# Antibody variants against an acyl dehydratase

The surface this antibody Fv covers on an acyl dehydratase from Actinomycetes is a patch of strands and loops, where charged side chains sit among small and hydrophobic ones. Every structure and outcome here is computed, and none is measured.

Target sequence: MTAVPRLTVTQDNEFWFAAAREGRLEIQRCSDCGALRHPPGPACPKCRSFKWDTVESSRRGTLHSWTVIHHPKDPSFDYPLAVGLIDLEEGIRIVADIAGVEHDRLRIGMELEVGFAEHAHGEILPQLRLPGGGAA

Starting binder: VH: QVQLVQSGAEVKKPGASVKVSCKASGYTFTPGNINWVRQAPGQGLEWMGWINTTLGTTNYAQKVQGRVTMTADTSTSTAYMDLRSLRSDDTAVYYCARQKYWHDALLMDVWGQGTTVTVSS VL: DIVMTQTPLSLSVTPGQPASISCKSSQSLLNDAGINYLYWYLQKPGQPPQLLIYKASDRFSGVPDRFSGSGSGTDFTLKISRVEAEDVGIYYCMQDLQFPYTFGQGTKVEIK

Computed backbone of the complex, before any changes:
């Protein structure tokens, strides 16, 4: 498989991918001031500390905004692809693709939850979906 | 739902110690931060210090450095503020406040009801 | 320590009229990401403080839209477009850019 790019894992983002494989969403937290951050990075954007741990997210949130991508850029996704910004209950915003929702039904402030989806290299990544698992 | 309930009023003599409790309910106590803020009669708000409830690490205001110890008991979701060598100018209402992260800010969004500490001879 | 200076220290306002409170910090509260670490609190008589505004201009959940915050760096303003009886109390600005966290002296707002 040569058309699907591989994700870059670093010391600062390894926790994110490890947690996703176990069905958990973990958010980086500064040990010295308590500020959360995403995407993962070595230093706190508020106090510049290099000390951090993680907090497990409830995976519940509301849709802040989205865009629909019609021209395929990544063969591991089906197009048209909705990509959303979700405001999690923990007060942090993350980006992920949206599945299981007709694009014309997306609304600012709608409740979504973070689930997990397997991609071509066996990587498990966060994905936005309707609350309750979306059995259909 | 989310609340902080503090221990009752205290009357102390100069040189004594006081320990104020702050019990959290309705949210996940760790990871988290608790601030302590006091207010002398007729005066403004004065931040005393802060505790990381997970690690137990603290930062204290210089005015109380050396006389204050802040702790947290994660098994009971309770923070404590122990102020020693009390003076008459420590007479105040003592508040605890949780600190919640929200959209690039740390909010003191929920406060305890306050604990009046009176230091008199 | 960052010194927070409020003006005026007291306001007497006719119901329904606007009020404006100034807060000046001894150094900038704006970080390099464009965030002002400035907060406004209201302490009603006999109550603990309650959060009104964070990041200089963002209203906390449940705060009426007659409250607005503005300013950046060292100069900040809280405005109440139409003062109501329930707005009586002492207003404090606060910074948490760095330890120790510090409050302004307070501005008492009364109805006349």
């Amino acid at each position: 498989m040569t058309a699907v790019p591989r994700l870059t894992v670093t010391q600062d983002n390894e926790f994110w991918f490890a947690a996703a494989r176990e069905g958990r969403l973990e958010i980086q937290r500064c040990s010295d001031c308590g500020a959360l951050r995403h995407p993962p990075g070595p230093a706190c954007p508020k106090c510049r500390s290099f000390k951090w741990d993680t907090v497990e997210s409830s995976r519940r949130g509301t849709l802040h905004s989205w865009t629909v991508i019609h021209h395929p850029k990544d063969p591991s996704f089906d197009y048209p692809l909705a990509v959303g910004l979700i405001d999690l209950e923990e007060g942090i915003r993350i980006v992920a693709d949206i599945a299981g929702v007709e694009h014309d039904r997306l609304r600012i402030g709608m409740e979504l939850e973070v689930g997990f989806a397997e991609h071509a290299h066996g990587e498990i990544l966060p994905q936005l979906r309707l609350p309750g698992g979306g059995a259909a | 739902q989310v609340q902080l309930v503090q221990s009752g009023a205290e009357v102390k003599k100069p040189g004594a110690s006081v320990k104020v409790s702050c019990k959290a309910s309705g949210y996940t106590f760790t990871p988290g931060n608790i601030n302590w803020v006091r207010q002398a009669p007729g005066q403004g708000l004065e931040w005393m210090g802060w505790i990381n409830t997970t690690l137990g690490t603290t930062n204290y205001a210089q005015k109380v450095q050396g006389r204050v110890t802040m702790t947290a008991d994660t098994s009971t979701s309770t923070a404590y503020m122990d102020l020693r060598s009390l003076r008459s100018d420590d007479t105040a209402v003592y508040y605890c406040a949780r600190q919640k992260y929200w959209h690039d800010a740390l909010l003191m969004d929920v406060w305890g009801q306050g604990t009046t500490v009176t230091v008199s001879s | 320590d960052i010194v927070m200076t409020q003006t005026p220290l007291s306001l007497s306002v006719t119901p329904g009229q606007p009020a404006s409170i100034s807060c000046k910090s001894s150094q900038s509260l704006l970080n390099d990401a464009g965030i002002n670490y400035l907060y406004w609190y209201l302490q009603k008589p006999g109550q603990p403080p309650q959060l009104l505004i964070y990041k200089a201009s963002d209203r906390f959940s449940g705060v009426p839209d007659r409250f607005s915050g503005s300013g950046s760096g060292t100069d900040f303003t809280l405005k109440i477009s139409r003062v109501e009886a329930e707005d009586v109390g002492i207003y404090y600005c606060m910074q948490d850019l760095q330890f120790p966290y510090t409050f302004g002296q307070g501005t008492k707002v009364e109805i006349k």

H: and L: mark the binder's heavy and light chains, and unprefixed residues belong to the target. Numbering runs sequentially along each chain. Each mutant is compared with the parent sequence, meaning the best design so far.

## 1. L:Tyr37Leu

Does L:Tyr37Leu improve complementarity at the interface? No, predicted binding is far worse.

In the parent sequence, this CDR-L1 tyrosine rests against Lys46. With leucine, the binder cannot be placed reliably. A shorter, branched side chain may be a poor substitute for a ring lying against the lysine.

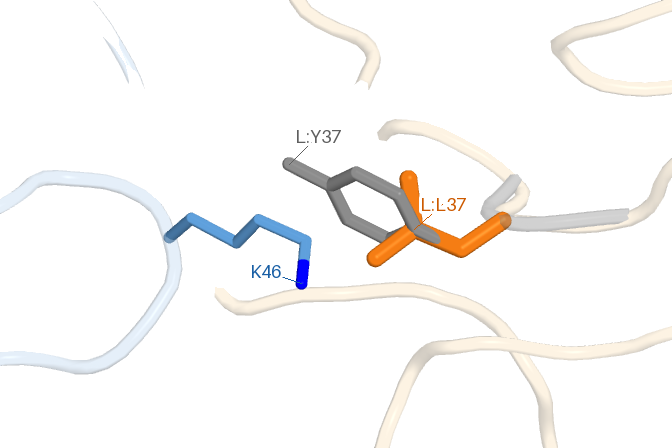
L:Tyr37Leu overlaid on the parent pose, with the old side chain gray, the new one orange and target Lys46 blue. Dashes in these pictures mark polar contacts in a single prediction; some don't hold up in repeat predictions, and the text doesn't count them.

## 2. H:Trp102Met + L:Phe99Arg

Is H:Trp102Met + L:Phe99Arg an upgrade or a downgrade? A large predicted downgrade.

H:Trp102 in CDR-H3 covers Gly91, while L:Phe99 in CDR-L3 only grazes Asp32. The mutant has no dependable bound model. Losing the broad ring over glycine is a plausible cause, but the swaps cannot be judged separately.

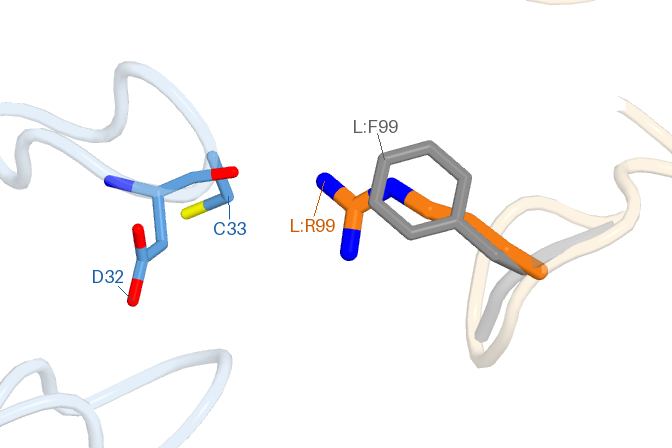
L:Phe99Arg overlaid on the parent pose near Asp32 and Cys33.

## 3. H:Leu55Lys + L:Tyr101Leu

Could H:Leu55Lys + L:Tyr101Leu weaken the interaction? Unlikely; the pair is predicted to strengthen it.

In CDR-H2, leucine's contact with Ser31 gives way to a lysine that lies against Asp53 and forms a salt bridge with it. The CDR-L3 swap removes a faint touch on Lys46, which gains a salt bridge to L:Asp96. Charge pairing may explain the gain, though neither swap is isolated. Both enter the parent sequence.

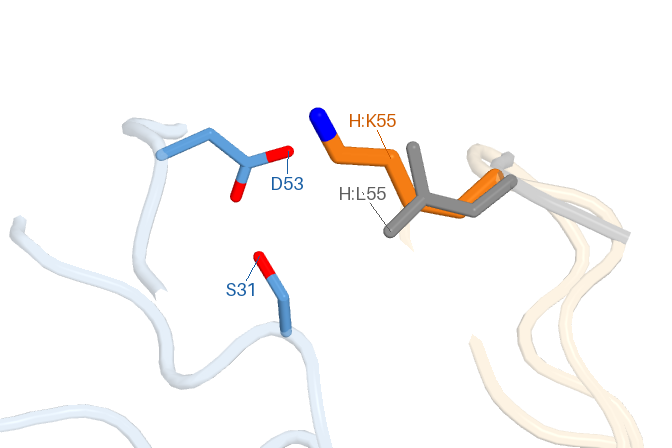
H:Leu55Lys with Ser31 and Asp53.

## 4. H:Gly32Trp + H:Lys55Asn + H:Trp102Ile

Can you tell whether H:Gly32Trp + H:Lys55Asn + H:Trp102Ile affects binding? It seems to: modelled binding weakens greatly.

In the parent, these residues supply a CDR-H1 backbone hydrogen bond to Arg29, the Asp53 salt bridge, and packing against Glu90 and Gly91, respectively. No trustworthy arrangement emerges for the mutant. Crowding, lost charge and the missing CDR-H3 ring could each contribute.

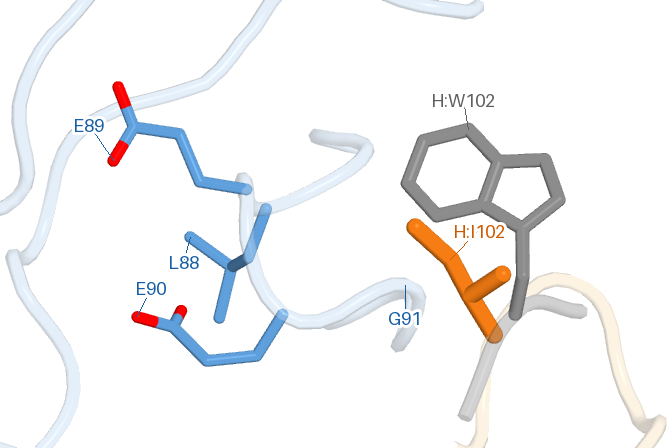
H:Trp102Ile overlaid on the parent pose beside Leu88 through Gly91.

## 5. H:Pro31Asn + H:Thr54Lys + L:Leu101Tyr

Should H:Pro31Asn + H:Thr54Lys + L:Leu101Tyr be avoided? No, it boosts predicted binding.

The CDR-H1 proline sits against Arg29 and Val55. Asparagine keeps the Val55 contact and hydrogen-bonds to the Glu56 backbone. In CDR-H2, a threonine skimming Asp53 becomes a lysine that bonds to the backbone of target Thr54. The restored L:Tyr101 brushes Cys33, where leucine had no stable contact.

Nearby, the H:Thr30 backbone replaces that of H:Gly32 in bonding to Arg29, H:Leu106 reaches Ala35, and H:Asn33 loses its bonds to Arg29 and Cys33. New bonds to the strand backbone may outweigh these losses, but no single swap can take credit. All three are carried forward.

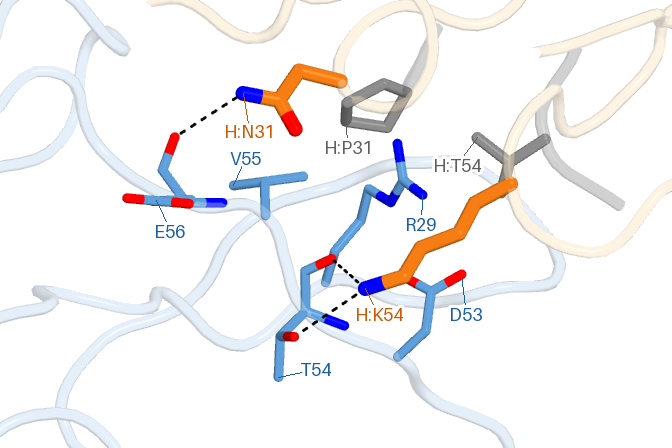
H:Pro31Asn + H:Thr54Lys with Arg29 and Asp53 through Glu56.

## 6. H:Lys55Tyr + H:Leu106Met + L:Asn31Asp

Does H:Lys55Tyr + H:Leu106Met + L:Asn31Asp improve the fit to the target? No, computed binding worsens.

Tyrosine keeps lysine's contact with Asp53, adds a hydrogen bond to it and reaches Ser31. In CDR-H3, methionine retains Gly34, Ala35 and Lys46 but gives up Cys33. The CDR-L1 swap ends glancing contacts with Pro45 and Lys46.

Although CDR-H1 gains bonds to Arg29 and Cys33, the bonds to the Thr54 and Glu56 backbones disappear, H:Trp50 leaves Asp32, and H:Lys54 approaches the like-charged Arg29. These indirect costs may decide the result.

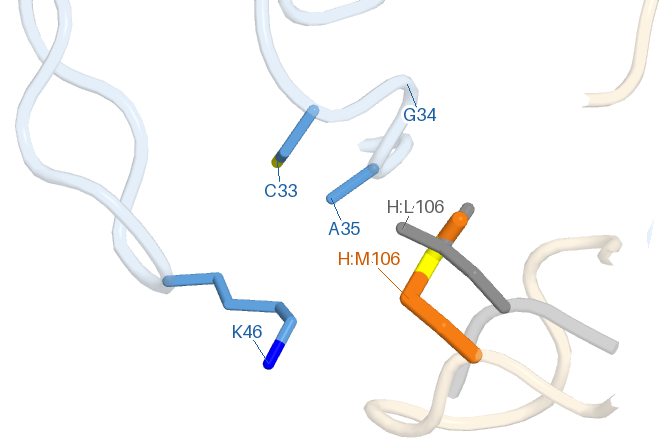
H:Leu106Met with Cys33, Gly34, Ala35 and Lys46.

## 7. H:Tyr101Val

Is H:Tyr101Val an upgrade or a downgrade for binding? The prediction is a severe downgrade.

This CDR-H3 tyrosine spans Ala35, Leu36, Gly91 and Ile92. With valine, no convincing complex is found. Hydrophobic character alone appears insufficient, probably because valine is too short to bridge both stretches of the target.

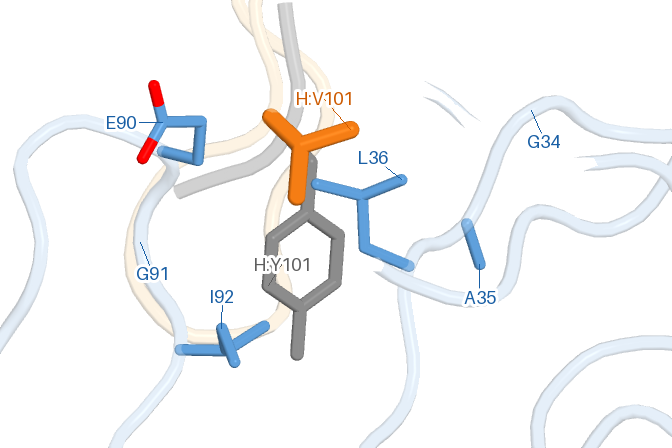
H:Tyr101Val with Gly34 through Leu36 and Glu90 through Ile92.

## 8. H:Lys55Gly

Could H:Lys55Gly weaken the interaction? Unlikely; binding is expected to strengthen.

In the current parent, the lysine leans on Asp53 without its earlier salt bridge. Glycine makes no lasting contact, and H:Leu106 slips off Ala35, so the contacts do not explain the gain. Glycine might let CDR-H2 turn with less strain. The swap joins the parent sequence.

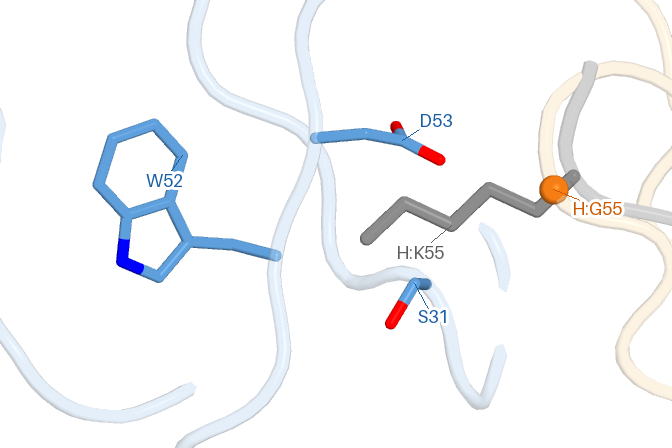
H:Lys55Gly with Ser31, Trp52 and Asp53.

## 9. L:Tyr37Trp

Does L:Tyr37Trp affect how the binder holds the target? It seems to: predicted binding weakens.

Tryptophan loses tyrosine's contact with Lys46 and finds no steady replacement. Since leucine also fares poorly, this position probably depends on tyrosine's particular size and shape.

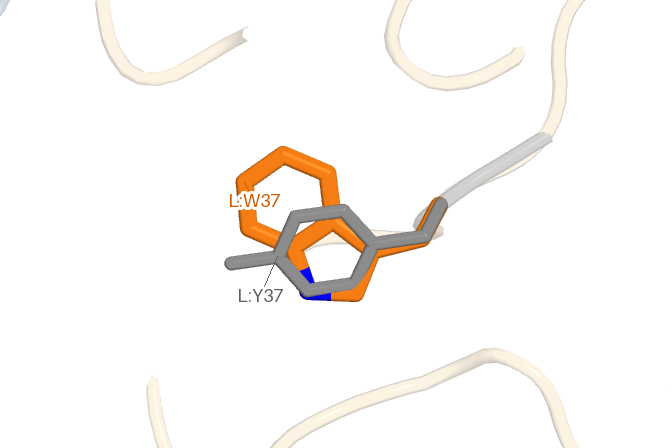
L:Tyr37Trp with the parent overlaid on the mutant's pose and no target residue near enough to draw.

## 10. H:Trp102Tyr

Should H:Trp102Tyr be avoided? Yes, modelled binding drops.

Both rings lie against Gly91, so the contact partner does not account for the difference. Glycine leaves its backbone accessible, and tryptophan's broader face may cover it better.

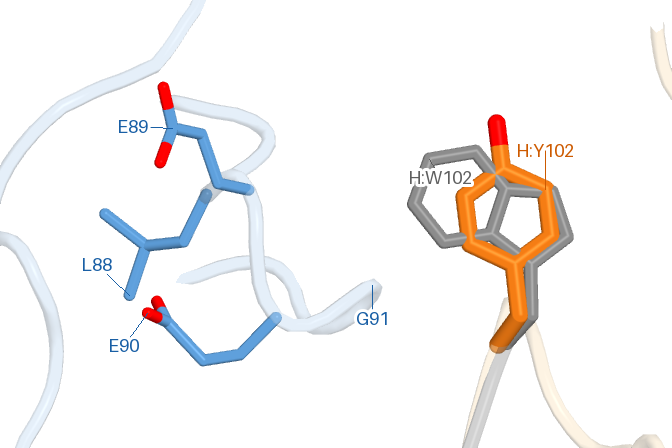
H:Trp102Tyr beside Leu88 through Gly91.

## 11. H:His103Thr + H:Leu106Asp

Does H:His103Thr + H:Leu106Asp make the surfaces more complementary? No, predicted binding falls sharply.

The parent's H:His103 forms a backbone-to-backbone hydrogen bond with Gly91, and H:Leu106 nestles against Gly34 and Lys46. The mutant's placement is uncertain. Aspartate might seem a good partner for lysine, but burying a charge in leucine's place could be costly. The threonine may also contribute.

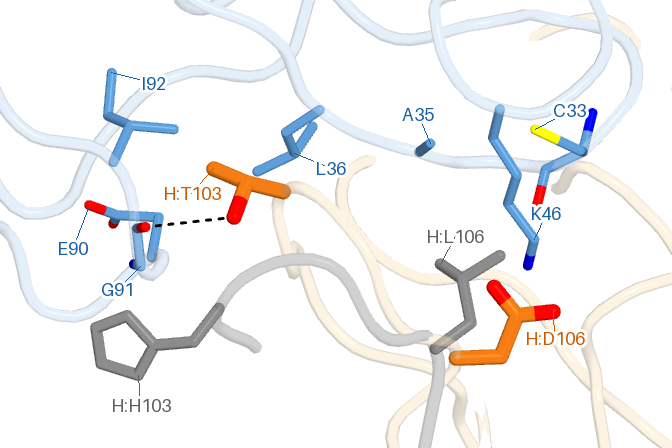
H:His103Thr + H:Leu106Asp with target residues including Cys33, Lys46 and Gly91.

## 12. H:Asn33Trp

Is H:Asn33Trp an upgrade or a downgrade? Neither; it is predicted to be a sideways move.

The CDR-H1 asparagine only skims Arg29, Cys33 and Gly34. Tryptophan presses against these as well as Ser31 and Asp32, while H:Gln99 bonds to the Cys33 backbone and L:Asp96 forms a salt bridge with Lys46. However, H:Trp50 leaves Cys33, H:Asn52 loses its Ser31 bond, and H:Lys54 leaves Asp53. Gains and losses apparently cancel, and the parent sequence stays.

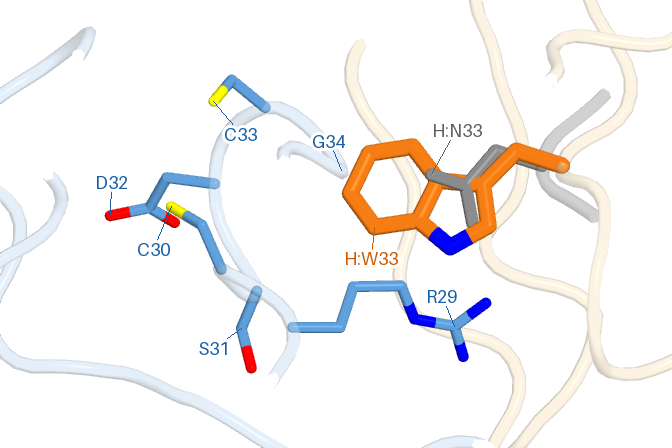
H:Asn33Trp with Arg29 through Gly34.

## 13. H:Gly32Ala + H:Leu106Pro

Could H:Gly32Ala + H:Leu106Pro weaken the interaction? Yes, the computed loss is large.

Alanine, like glycine, hardly reaches Arg29. Proline trades leucine's packing against Gly34 and Lys46 for marginal contact with Cys33 and Lys46. H:Tyr101 and H:His103 both let go of Gly91, and the H:Asn52 bond to Ser31 is lost. Light-chain gains at Lys46 and Asp32 do not compensate. Proline may distort CDR-H3, although alanine's role is not isolated.

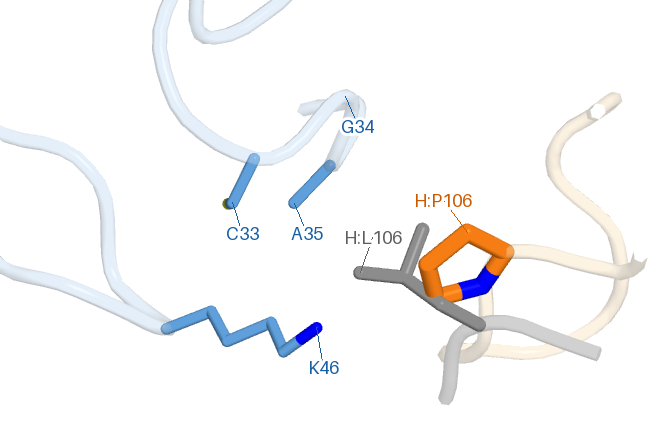
H:Leu106Pro with Cys33, Gly34, Ala35 and Lys46.

## 14. H:Tyr101Leu + H:Leu106Asp

Can you tell whether H:Tyr101Leu + H:Leu106Asp changes binding? It seems to: predicted binding is much weaker.

The parent's tyrosine covers Ala35, Leu36 and Gly91, and its leucine meets Gly34 and Lys46. The mutant yields no reliable docking geometry. As in mutants 7 and 11, disrupted CDR-H3 packing is a likely explanation, though each swap's share is unknown.

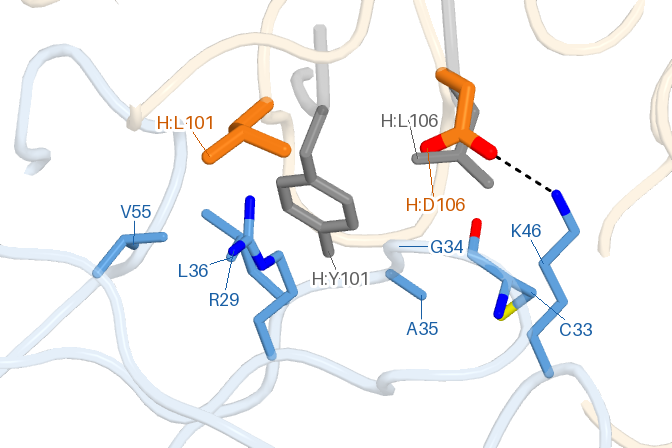
H:Tyr101Leu + H:Leu106Asp with target residues including Gly34, Ala35, Leu36 and Lys46.

## 15. H:Asn31Leu + H:Trp102His

Should H:Asn31Leu + H:Trp102His be avoided? Yes, binding is expected to drop.

Leucine keeps the Val55 contact and adds Glu90, but loses asparagine's hydrogen bonds with Arg29 and Glu56. Histidine scarcely meets Gly91, which tryptophan covers. Elsewhere, H:Asn33 gains bonds to Arg29 and Cys33, and H:Lys100 to Glu89, while H:Thr30 loses Arg29 and H:Asn52 loses Asp53. The missing amide, the smaller ring or both could be responsible.

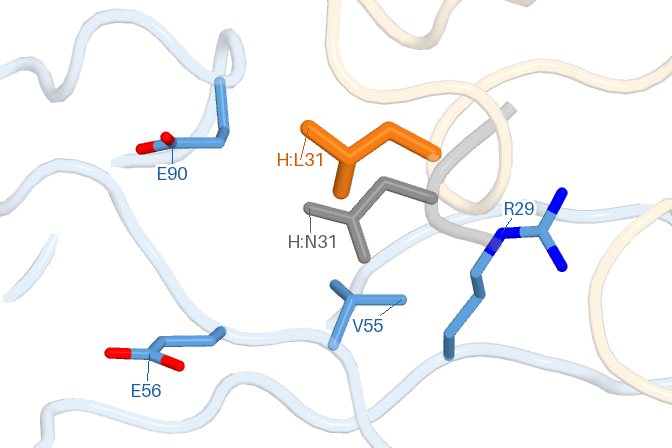
H:Asn31Leu with Arg29, Val55, Glu56 and Glu90.

## What this target wants from a binder

Mutant 8 is the best design overall, with a confidently modelled interface and far better predicted binding than the start. Its net changes are H:Pro31Asn + H:Thr54Lys + H:Leu55Gly.

Final binder: VH: QVQLVQSGAEVKKPGASVKVSCKASGYTFTNGNINWVRQAPGQGLEWMGWINTKGGTTNYAQKVQGRVTMTADTSTSTAYMDLRSLRSDDTAVYYCARQKYWHDALLMDVWGQGTTVTVSS VL: DIVMTQTPLSLSVTPGQPASISCKSSQSLLNDAGINYLYWYLQKPGQPPQLLIYKASDRFSGVPDRFSGSGSGTDFTLKISRVEAEDVGIYYCMQDLQFPYTFGQGTKVEIK

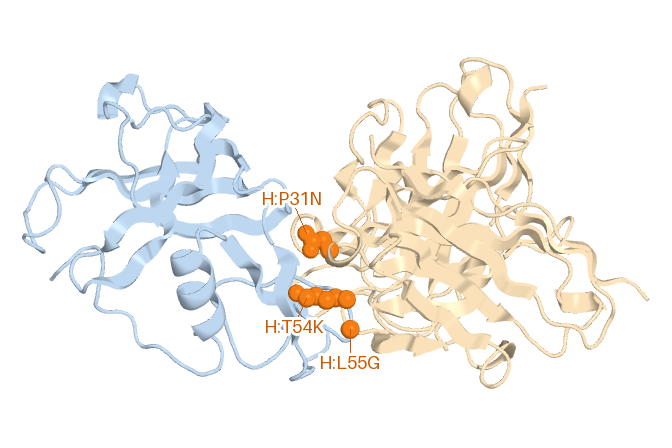
The final complex, with the target pale blue, the binder pale orange and side chains that differ from the start as orange spheres.

The predictions favor large aromatics and a nonpolar neighbor in CDR-H3: H:Tyr101 across Ala35, Leu36 and Gly91, H:Trp102 over Gly91, and H:Leu106 against Gly34 and Lys46. The H:His103 backbone also bonds to Gly91.

Along the target strand from Asp53 to Glu56, they favor the hydrogen-bond donors H:Asn31 and H:Lys54, though neither is tested alone, with glycine at H:55. Nearby, H:Trp50 covers Asp32 and Cys33, and H:Asn52 bonds to Arg29, Ser31 and Asp53. On the light chain, L:Tyr37 is preferred against Lys46, accompanied by the L:Asp96 backbone bond to that lysine and the L:Asp32 salt bridge to Arg48.

The predictions argue against shrinking the CDR-H3 aromatics or replacing L:Tyr37. On the evidence of combined swaps only, they also disfavor aspartate or proline at H:106 and added bulk at H:32.